How does a binder grip a surface where small hydrophobic patches lie among charged and polar side chains? That is the problem posed by this site on the FAD-binding FR-type domain of the ferric siderophore reductase from Shewanella frigidimarina. Its strands offer leucine, valine and tyrosine to pack against, but nearby lysines and arginines need either water or a polar partner.

The target sequence is: SPTRLTYISDIIEISPYLRRLVLSGEQLANFPADQQGAYVKVLIPQPGETTVNMTLTGPNAAIKRSYTIREFDPVRGQLSLDFVINKHTGPATDWAKLANVGDTVAIAGPGPLKMNRFD

We start from a 76-residue minibinder: NEELAQLLADIIYYASEEDYKKTTKAMKGAYKAMGGKDKEYKKLLKLYIKSDDDDEAKKSALLQIIDMITNKVLAQ

In silico complex, binder last:
Amino acid sequence: SPTRLTYISDIIEISPYLRRLVLSGEQLANFPADQQGAYVKVLIPQPGETTVNMTLTGPNAAIKRSYTIREFDPVRGQLSLDFVINKHTGPATDWAKLANVGDTVAIAGPGPLKMNRFD
Amino acid sequence: NEELAQLLADIIYYASEEDYKKTTKAMKGAYKAMGGKDKEYKKLLKLYIKSDDDDEAKKSALLQIIDMITNKVLAQ
Repeated sequence: SPTRLTYISDIIEISPYLRRLVLSGEQLANFPADQQGAYVKVLIPQPGETTVNMTLTGPNAAIKRSYTIREFDPVRGQLSLDFVINKHTGPATDWAKLANVGDTVAIAGPGPLKMNRFD
Repeated sequence: NEELAQLLADIIYYASEEDYKKTTKAMKGAYKAMGGKDKEYKKLLKLYIKSDDDDEAKKSALLQIIDMITNKVLAQ
């Protein structure tokens, strides 16, 4: 799957435990529409790192976490993902709590759907 | 409702870790917290449990469950 660089264009506080991050950027122009319910992998920097890690495999690979596509707006090229905050600890939730508008976010996917492995 | 908002967070968190057993447990908790009478929710929960981990139906059920709970949290 291609890896896309995006940036956070909006942050919406859904509840004390949930932040909606709206991702934008040129590399979302060809993001497939009609992928409601599909997952993307968000590439999370290791704790203490500020640079985006685009590495998908190997000992220095990014931390990957699966996020359900809440919405993709193909007119604006905007992808919305919901992140947990203030309930759990971990690299993704800790990162999301501190994220700001303008931050770069690398994503991979959407992942393949395996409905017809056998015909 | 604070309990429901926390259960929604659990569902999203465990799904992000691909922990389908804990996701299911949290979905069952949310069903009970919403009164335990929503037939559409129960249908989606059964579909989620029955579906293979990579199945589009499992992912669709998850999204629909998240939408239903989110709408209730926001209505409060």

All the structures and binding outcomes here come from computation, not measurement. Binder helix 1 lies across target Y17, L18, V84, K87 and H88, while helix 4 meets target Q36, G37, Y39, T68 and R70. Each mutant is built on the running best, initially the starting design.

Binder Q6, in helix 1, hydrogen-bonds to target Y17 and rests against both Y17 and K87. What happens to binding in the Q6K mutant? It probably goes down, though the prediction is uncertain, and we keep Q6. Lysine retains the packing but loses the hydrogen bond, and it brings positive charge near target K87. The pose also shifts, making the cause harder to isolate.

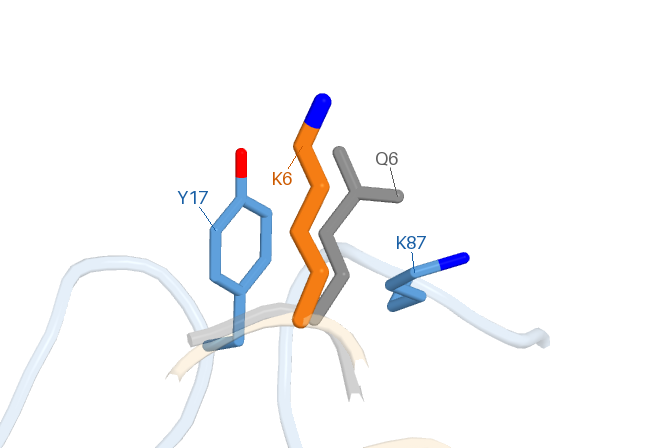
Q6K beside target Y17 and K87, with the old side chain gray, the new one orange and target residues blue. The close-ups each come from a single predicted structure, whose polar contacts are dashed; the text follows the consensus of the predictions, so the two can differ.

In helix 4, binder K59 leans on target Y39, and binder D67 forms a salt bridge with target R70. How should K59R+D67W rank against the running best? About level in predicted binding, so neither mutation is kept. In a shifted pose, arginine adds a hydrogen bond to target Y39, while tryptophan covers target Q36, G37, R70 and F118. These gains may simply offset the lost salt bridge.

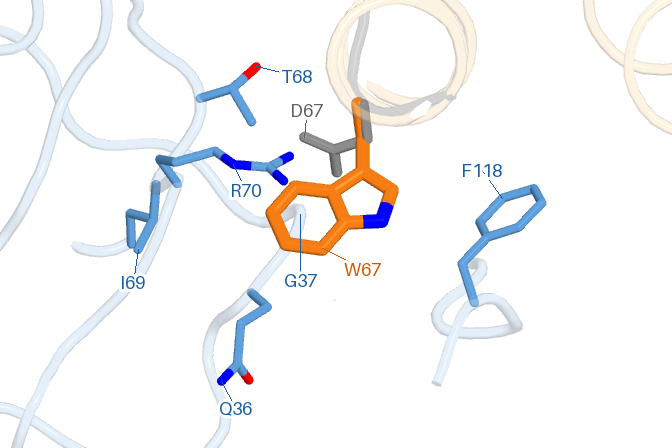
D67W near target Q36, G37, R70 and F118, with the old binder laid onto the new pose.

Binder Y13, in helix 1, sits against target V84 and H88. Is it true that Y13F would impair recognition? No, recognition is predicted to improve, and this becomes the running best. Phenylalanine touches the same two residues, and binder E17 loses its salt bridge to target R65. Removing the hydroxyl might lower the cost of shedding water, but the contacts do not explain the gain.

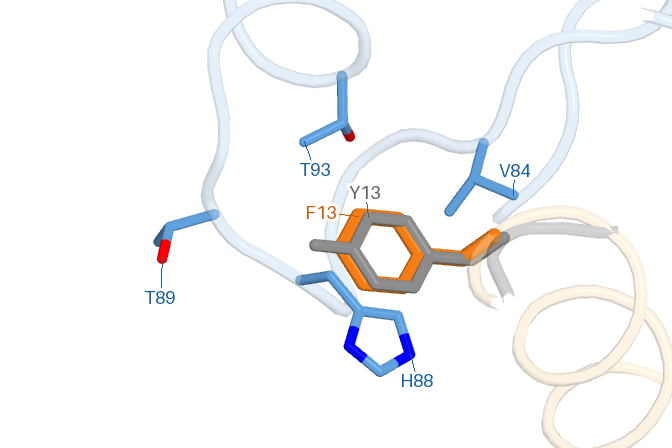
Y13F with target V84, H88, T89 and T93.

Late in helix 4, binder T70 grazes target I14 and R70, and binder L74 only just reaches I14. Would you call T70E+L74Y beneficial, detrimental or neutral? Neutral, by prediction, and the pair is left behind. Glutamate forms salt bridges with target R20 and R70, while tyrosine contacts target I14 and hydrogen-bonds to S15. However, the glutamate also approaches target D82, whose like charge may cancel some of the benefit.

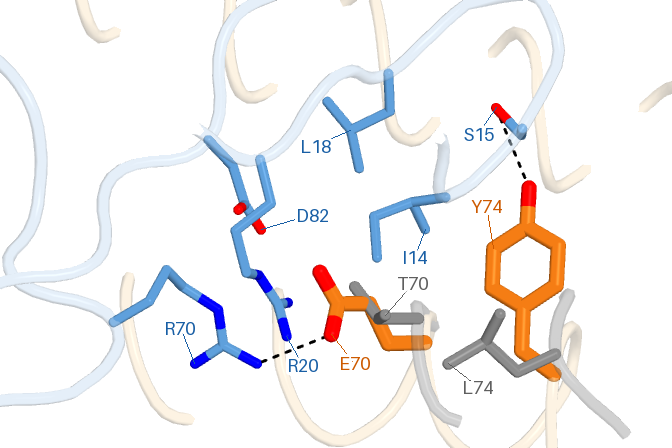
T70E+L74Y with target I14, S15, R20, R70 and D82.

With F13 in place, binder Q6 still hydrogen-bonds to target Y17 and touches K87. Should we prioritize Q6K on this background? No, predicted binding falls, and glutamine stays. Once again lysine keeps both neighbors but gives up the hydrogen bond. Seeing this twice strengthens the inference that a neutral amide suits the space between the target's tyrosine and lysine better than another positive charge does.

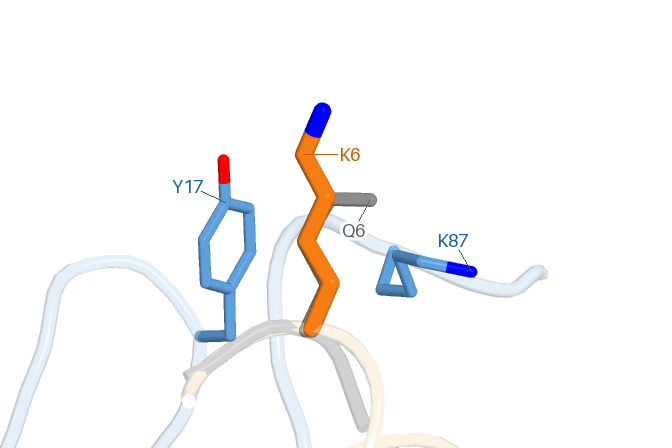
Q6K with target Y17 and K87.

In helix 1, binder A9 nestles against target Y17 and V84. Binder S16 makes a backbone-to-backbone hydrogen bond with target S66 and touches Y67. Does A9Q+S16L help or hurt? It hurts predicted binding greatly and is dropped. No reliable pose emerges, so there are no new contacts to read. Larger side chains plausibly hold the helix away from the target, but we cannot tell which mutation is responsible.

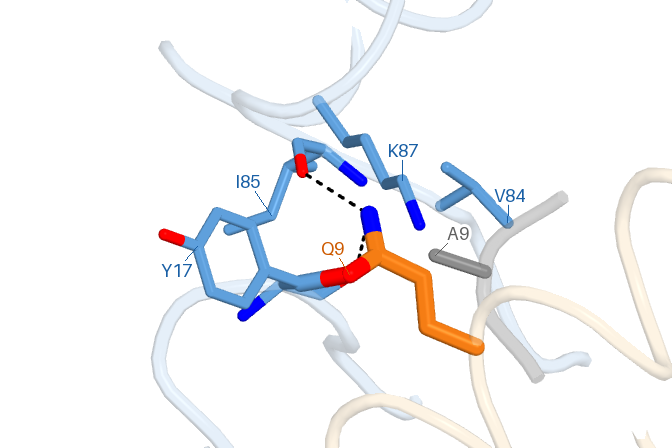
A9Q with target Y17, V84, I85 and K87.

Binder A15, in helix 1, has only glancing contact with target S66, while binder D67 still pairs with target R70. What happens to binding with A15S+D67T? It is expected to go up, and both mutations enter the running best. Serine remains at the margin, threonine hydrogen-bonds to target R70, and binder E17 regains its salt bridge with target R65. A neutral partner apparently suffices for R70, although neither mutation can take the credit alone.

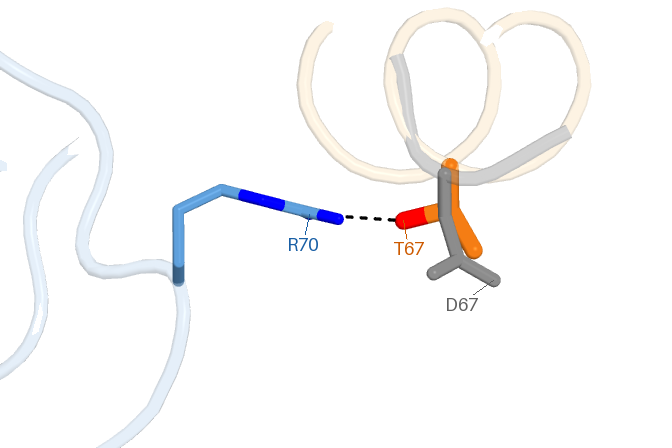
D67T beside target R70.

In helix 4, binder L63 now rests on target T68, and binder I66 skims T68 and R70. Where should L63Y+I66L rank? Above the running best in predicted binding, so we carry both forward. Tyrosine spreads over target Q36, G37, T68 and R70, and leucine settles against T68. Fuller coverage of this patch is a likely reason for the pair's gain, which comes even as binder E17 loses its salt bridge again.

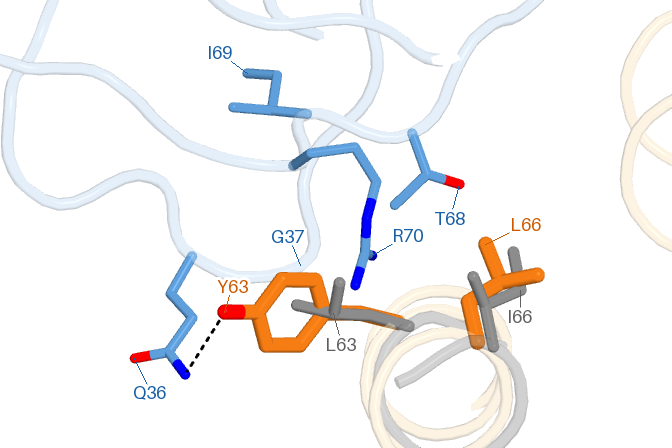
L63Y+I66L with target Q36, G37, T68, I69 and R70.

Back in helix 1, binder E2 hydrogen-bonds to target Y17, and binder I12 contacts target L18, D82 and V84. Suppose someone claims that E2K+I12V impairs recognition. Is that true? No, modelled recognition holds steady, and the running best is unchanged. Lysine lies against target Y17 without the hydrogen bond, and valine keeps target L18 and V84. New hydrogen bonds from binder E56 to the target backbone may make up the difference.

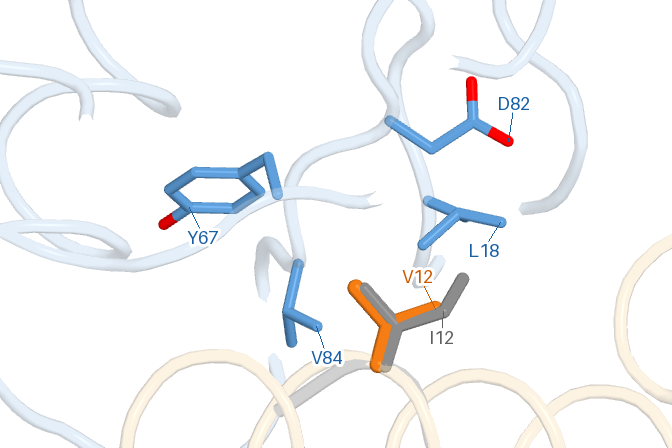
I12V with target L18, Y67, D82 and V84.

Binder D54 sits in a loop and, in the running best, has no lasting contact with the target. Is D54M beneficial, detrimental or neutral? The prediction is neutral, and we keep aspartate. Methionine finds no steady partner either. A few contacts appear elsewhere, but exchanging charge for hydrophobicity probably matters little where neither side chain engages the target.

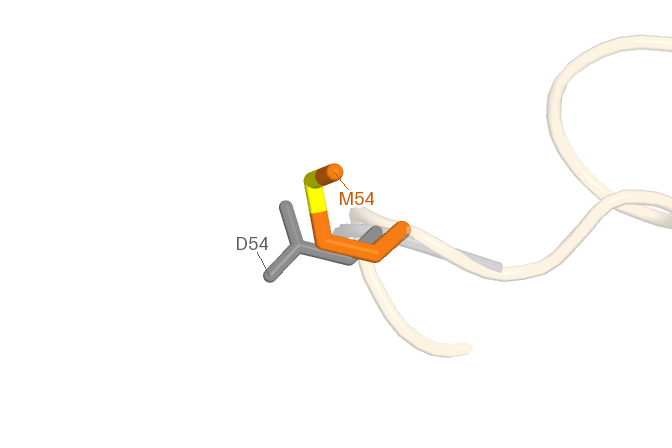
D54M, with no target residue close enough to be drawn.

Binder E18, in the loop after helix 1, forms a salt bridge with target K41 and a hydrogen bond with S66. Binder Y63 covers target Q36, G37, T68 and R70. Does E18H+Y63K deserve priority? No, computed binding falls, so we pass it over. Histidine keeps the hydrogen bond but not the salt bridge, lysine touches only target T68, and binder T67 loses its bond to target R70. Lost ring packing and lost charge pairing could both contribute.

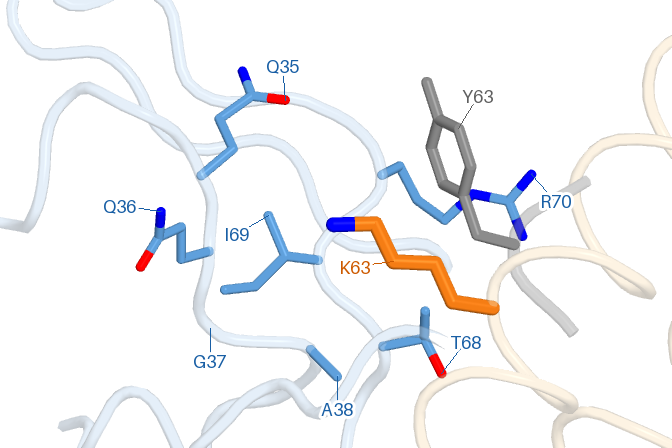
Y63K with target Q36, G37, T68, R70 and their neighbors.

Binder A5, early in helix 1, lies against target Y17. Does A5I help or hurt? It is predicted to hurt, so alanine remains. Isoleucine still touches that tyrosine, but binder E2 loses both its packing and its hydrogen bond there. A bulky side chain that branches close to the backbone may disturb how its neighbors gather around the ring.

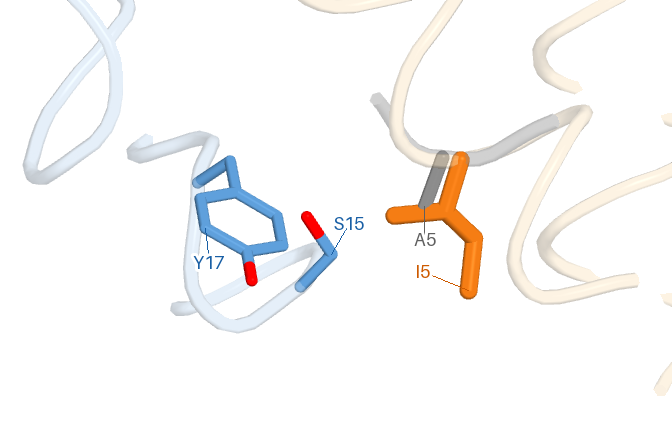
A5I with target S15 and Y17.

Binder F13 contacts target V84 and H88. What happens to binding when F13Y restores the hydroxyl? It is expected to stay put, and we retain F13. Tyrosine now touches target H88 and T93, while salt bridges form from binder E17 and K43 to target R65 and D119, respectively. These may compensate; in any case, the earlier advantage of phenylalanine seems to depend on the rest of the design.

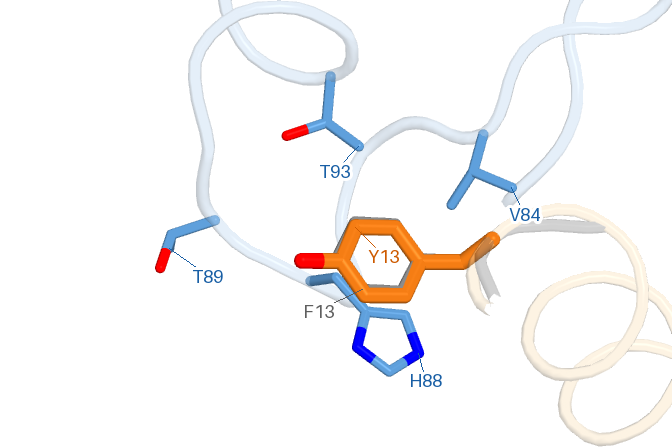
F13Y with target V84, H88, T89 and T93.

Consider binder A5 again, with its methyl group against target Y17. How should A5D rank against the running best? Level with it in predicted binding, so it is not adopted. Aspartate touches target S15 as well as Y17, and binder E2 keeps its contacts. The position evidently accepts more than a methyl group, which suggests that isoleucine's difficulty lies in its particular shape or bulk.

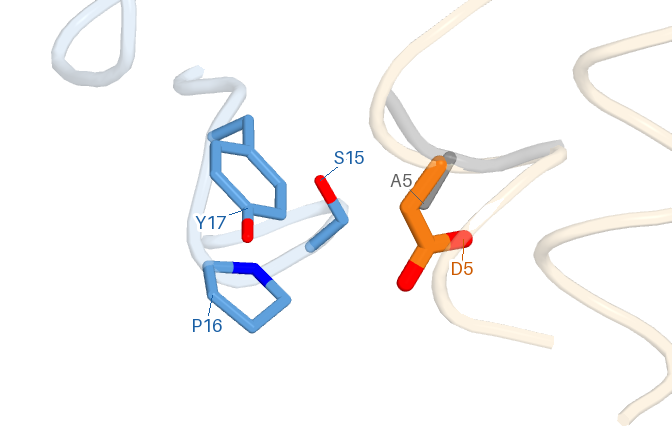
A5D with target S15, P16 and Y17.

Binder T67 hydrogen-bonds to target R70, one helical turn from binder Y63. Is it true that T67W would impair recognition? True, and the predicted loss is large, so threonine stays. Tryptophan lies against target R70 without a hydrogen bond, and binder Y63 loses contact with that arginine. Recall that tryptophan is tolerated here alongside K59R, when position 63 holds leucine. Perhaps two large rings now compete for one patch.

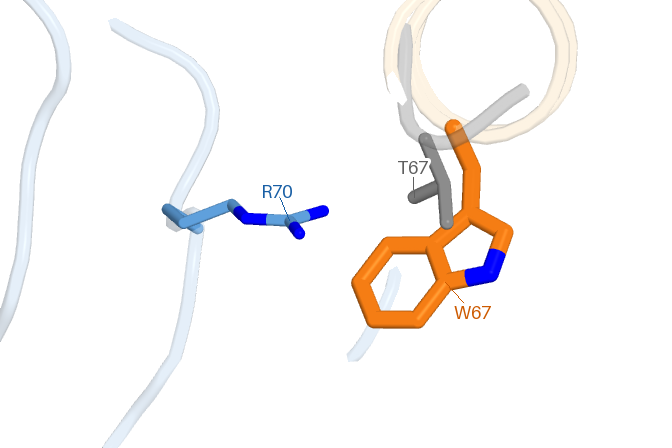
T67W beside target R70.

Return to the ring of binder F13, against target V84 and H88. Which word fits F13N: beneficial, detrimental or neutral? Neutral, as computed, and the running best stands. Asparagine gives up target V84 but stays against H88 and adds a hydrogen bond to it. A polar interaction may be replacing hydrophobic contact, so an aromatic ring appears optional here.

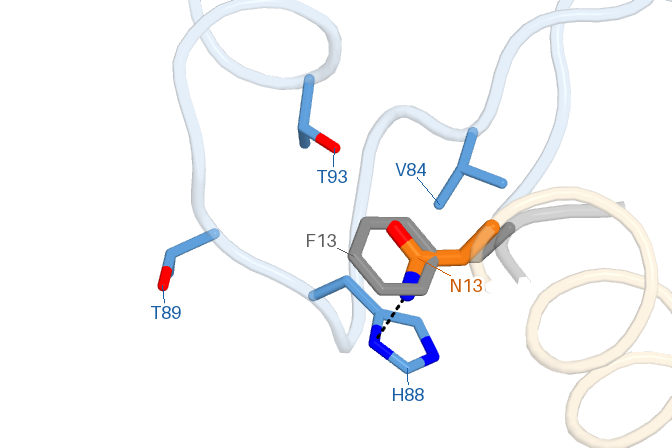
F13N with target V84, H88, T89 and T93.

Binder K59, in helix 4, now stretches along target Y39 and P112. Should we put K59A forward when choosing binders to make? Yes, though predicted binding rises only slightly, and it becomes the running best. Alanine scarcely reaches target G37 and Y39, while binder D55 comes to rest on target P112. Removing a flexible, charged side chain may ease the fit, and alanine favors a helix, but the contacts do not settle the cause.

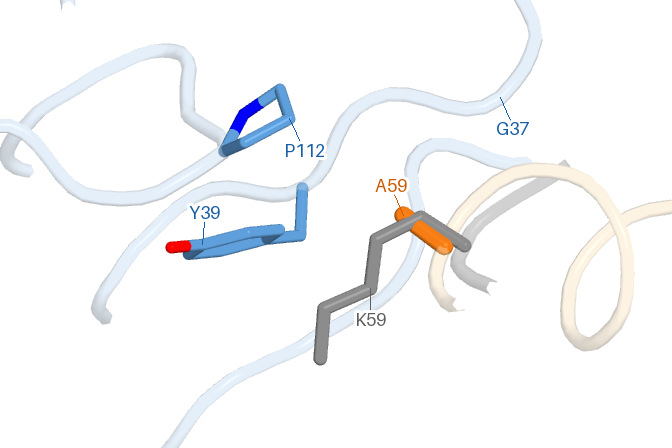
K59A with target G37, Y39 and P112.

Binder E18 still pairs with target K41 and hydrogen-bonds to S66, while binder L74 brushes target I14. Does E18S+L74I help or hurt? Neither, according to the prediction, and it is not carried forward. Serine makes only faint contact with target K41 and S66, whereas isoleucine packs against target I14. Binder E17 also recovers its salt bridge to target R65, so gains may balance losses.

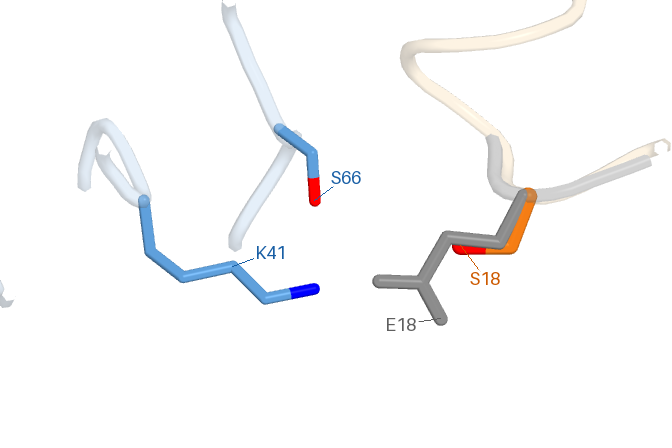
E18S with target K41 and S66.

The best design overall is therefore Y13F+A15S+K59A+L63Y+I66L+D67T. It is predicted to bind far better than the starting design, and its interface is modelled with confidence.

Its sequence is: NEELAQLLADIIFYSSEEDYKKTTKAMKGAYKAMGGKDKEYKKLLKLYIKSDDDDEAKASALYQILTMITNKVLAQ

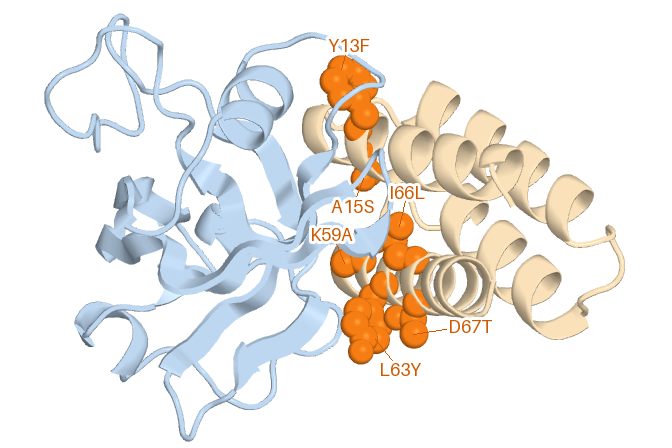
The final complex, with the target pale blue, the binder pale orange and the side chains that differ from the start as orange spheres.

What, then, does this target want from a binder? Along helix 1, the predictions favor a close fit: hydrophobic L8 and I12 against the target's L18 and V84 patch, and small residues at binder positions 9 and 16, where enlarging both is very costly. They favor a hydrogen-bonding glutamine over lysine at position 6, and alanine or aspartate over isoleucine at position 5, both beside target Y17. Binder position 13 stays against target H88 but accepts phenylalanine, tyrosine or asparagine in the later background. Binder D10 and E18 supply acidic partners for target K87 and K41, although D10 is untested and E18 can give way to serine alongside L74I.

Along helix 4, the predictions favor the broad ring of Y63, together with L66, over the target's Q36, G37, T68 and R70 patch. They go with a small polar residue at binder position 67 and, slightly, prefer alanine at 59. They argue against tryptophan at 67 beside Y63, and against giving up that ring and the charge of E18 together. Extra salt bridges alone promise no gain in predicted binding; the favored side chains are those that fit their patch while leaving their neighbors' contacts largely intact.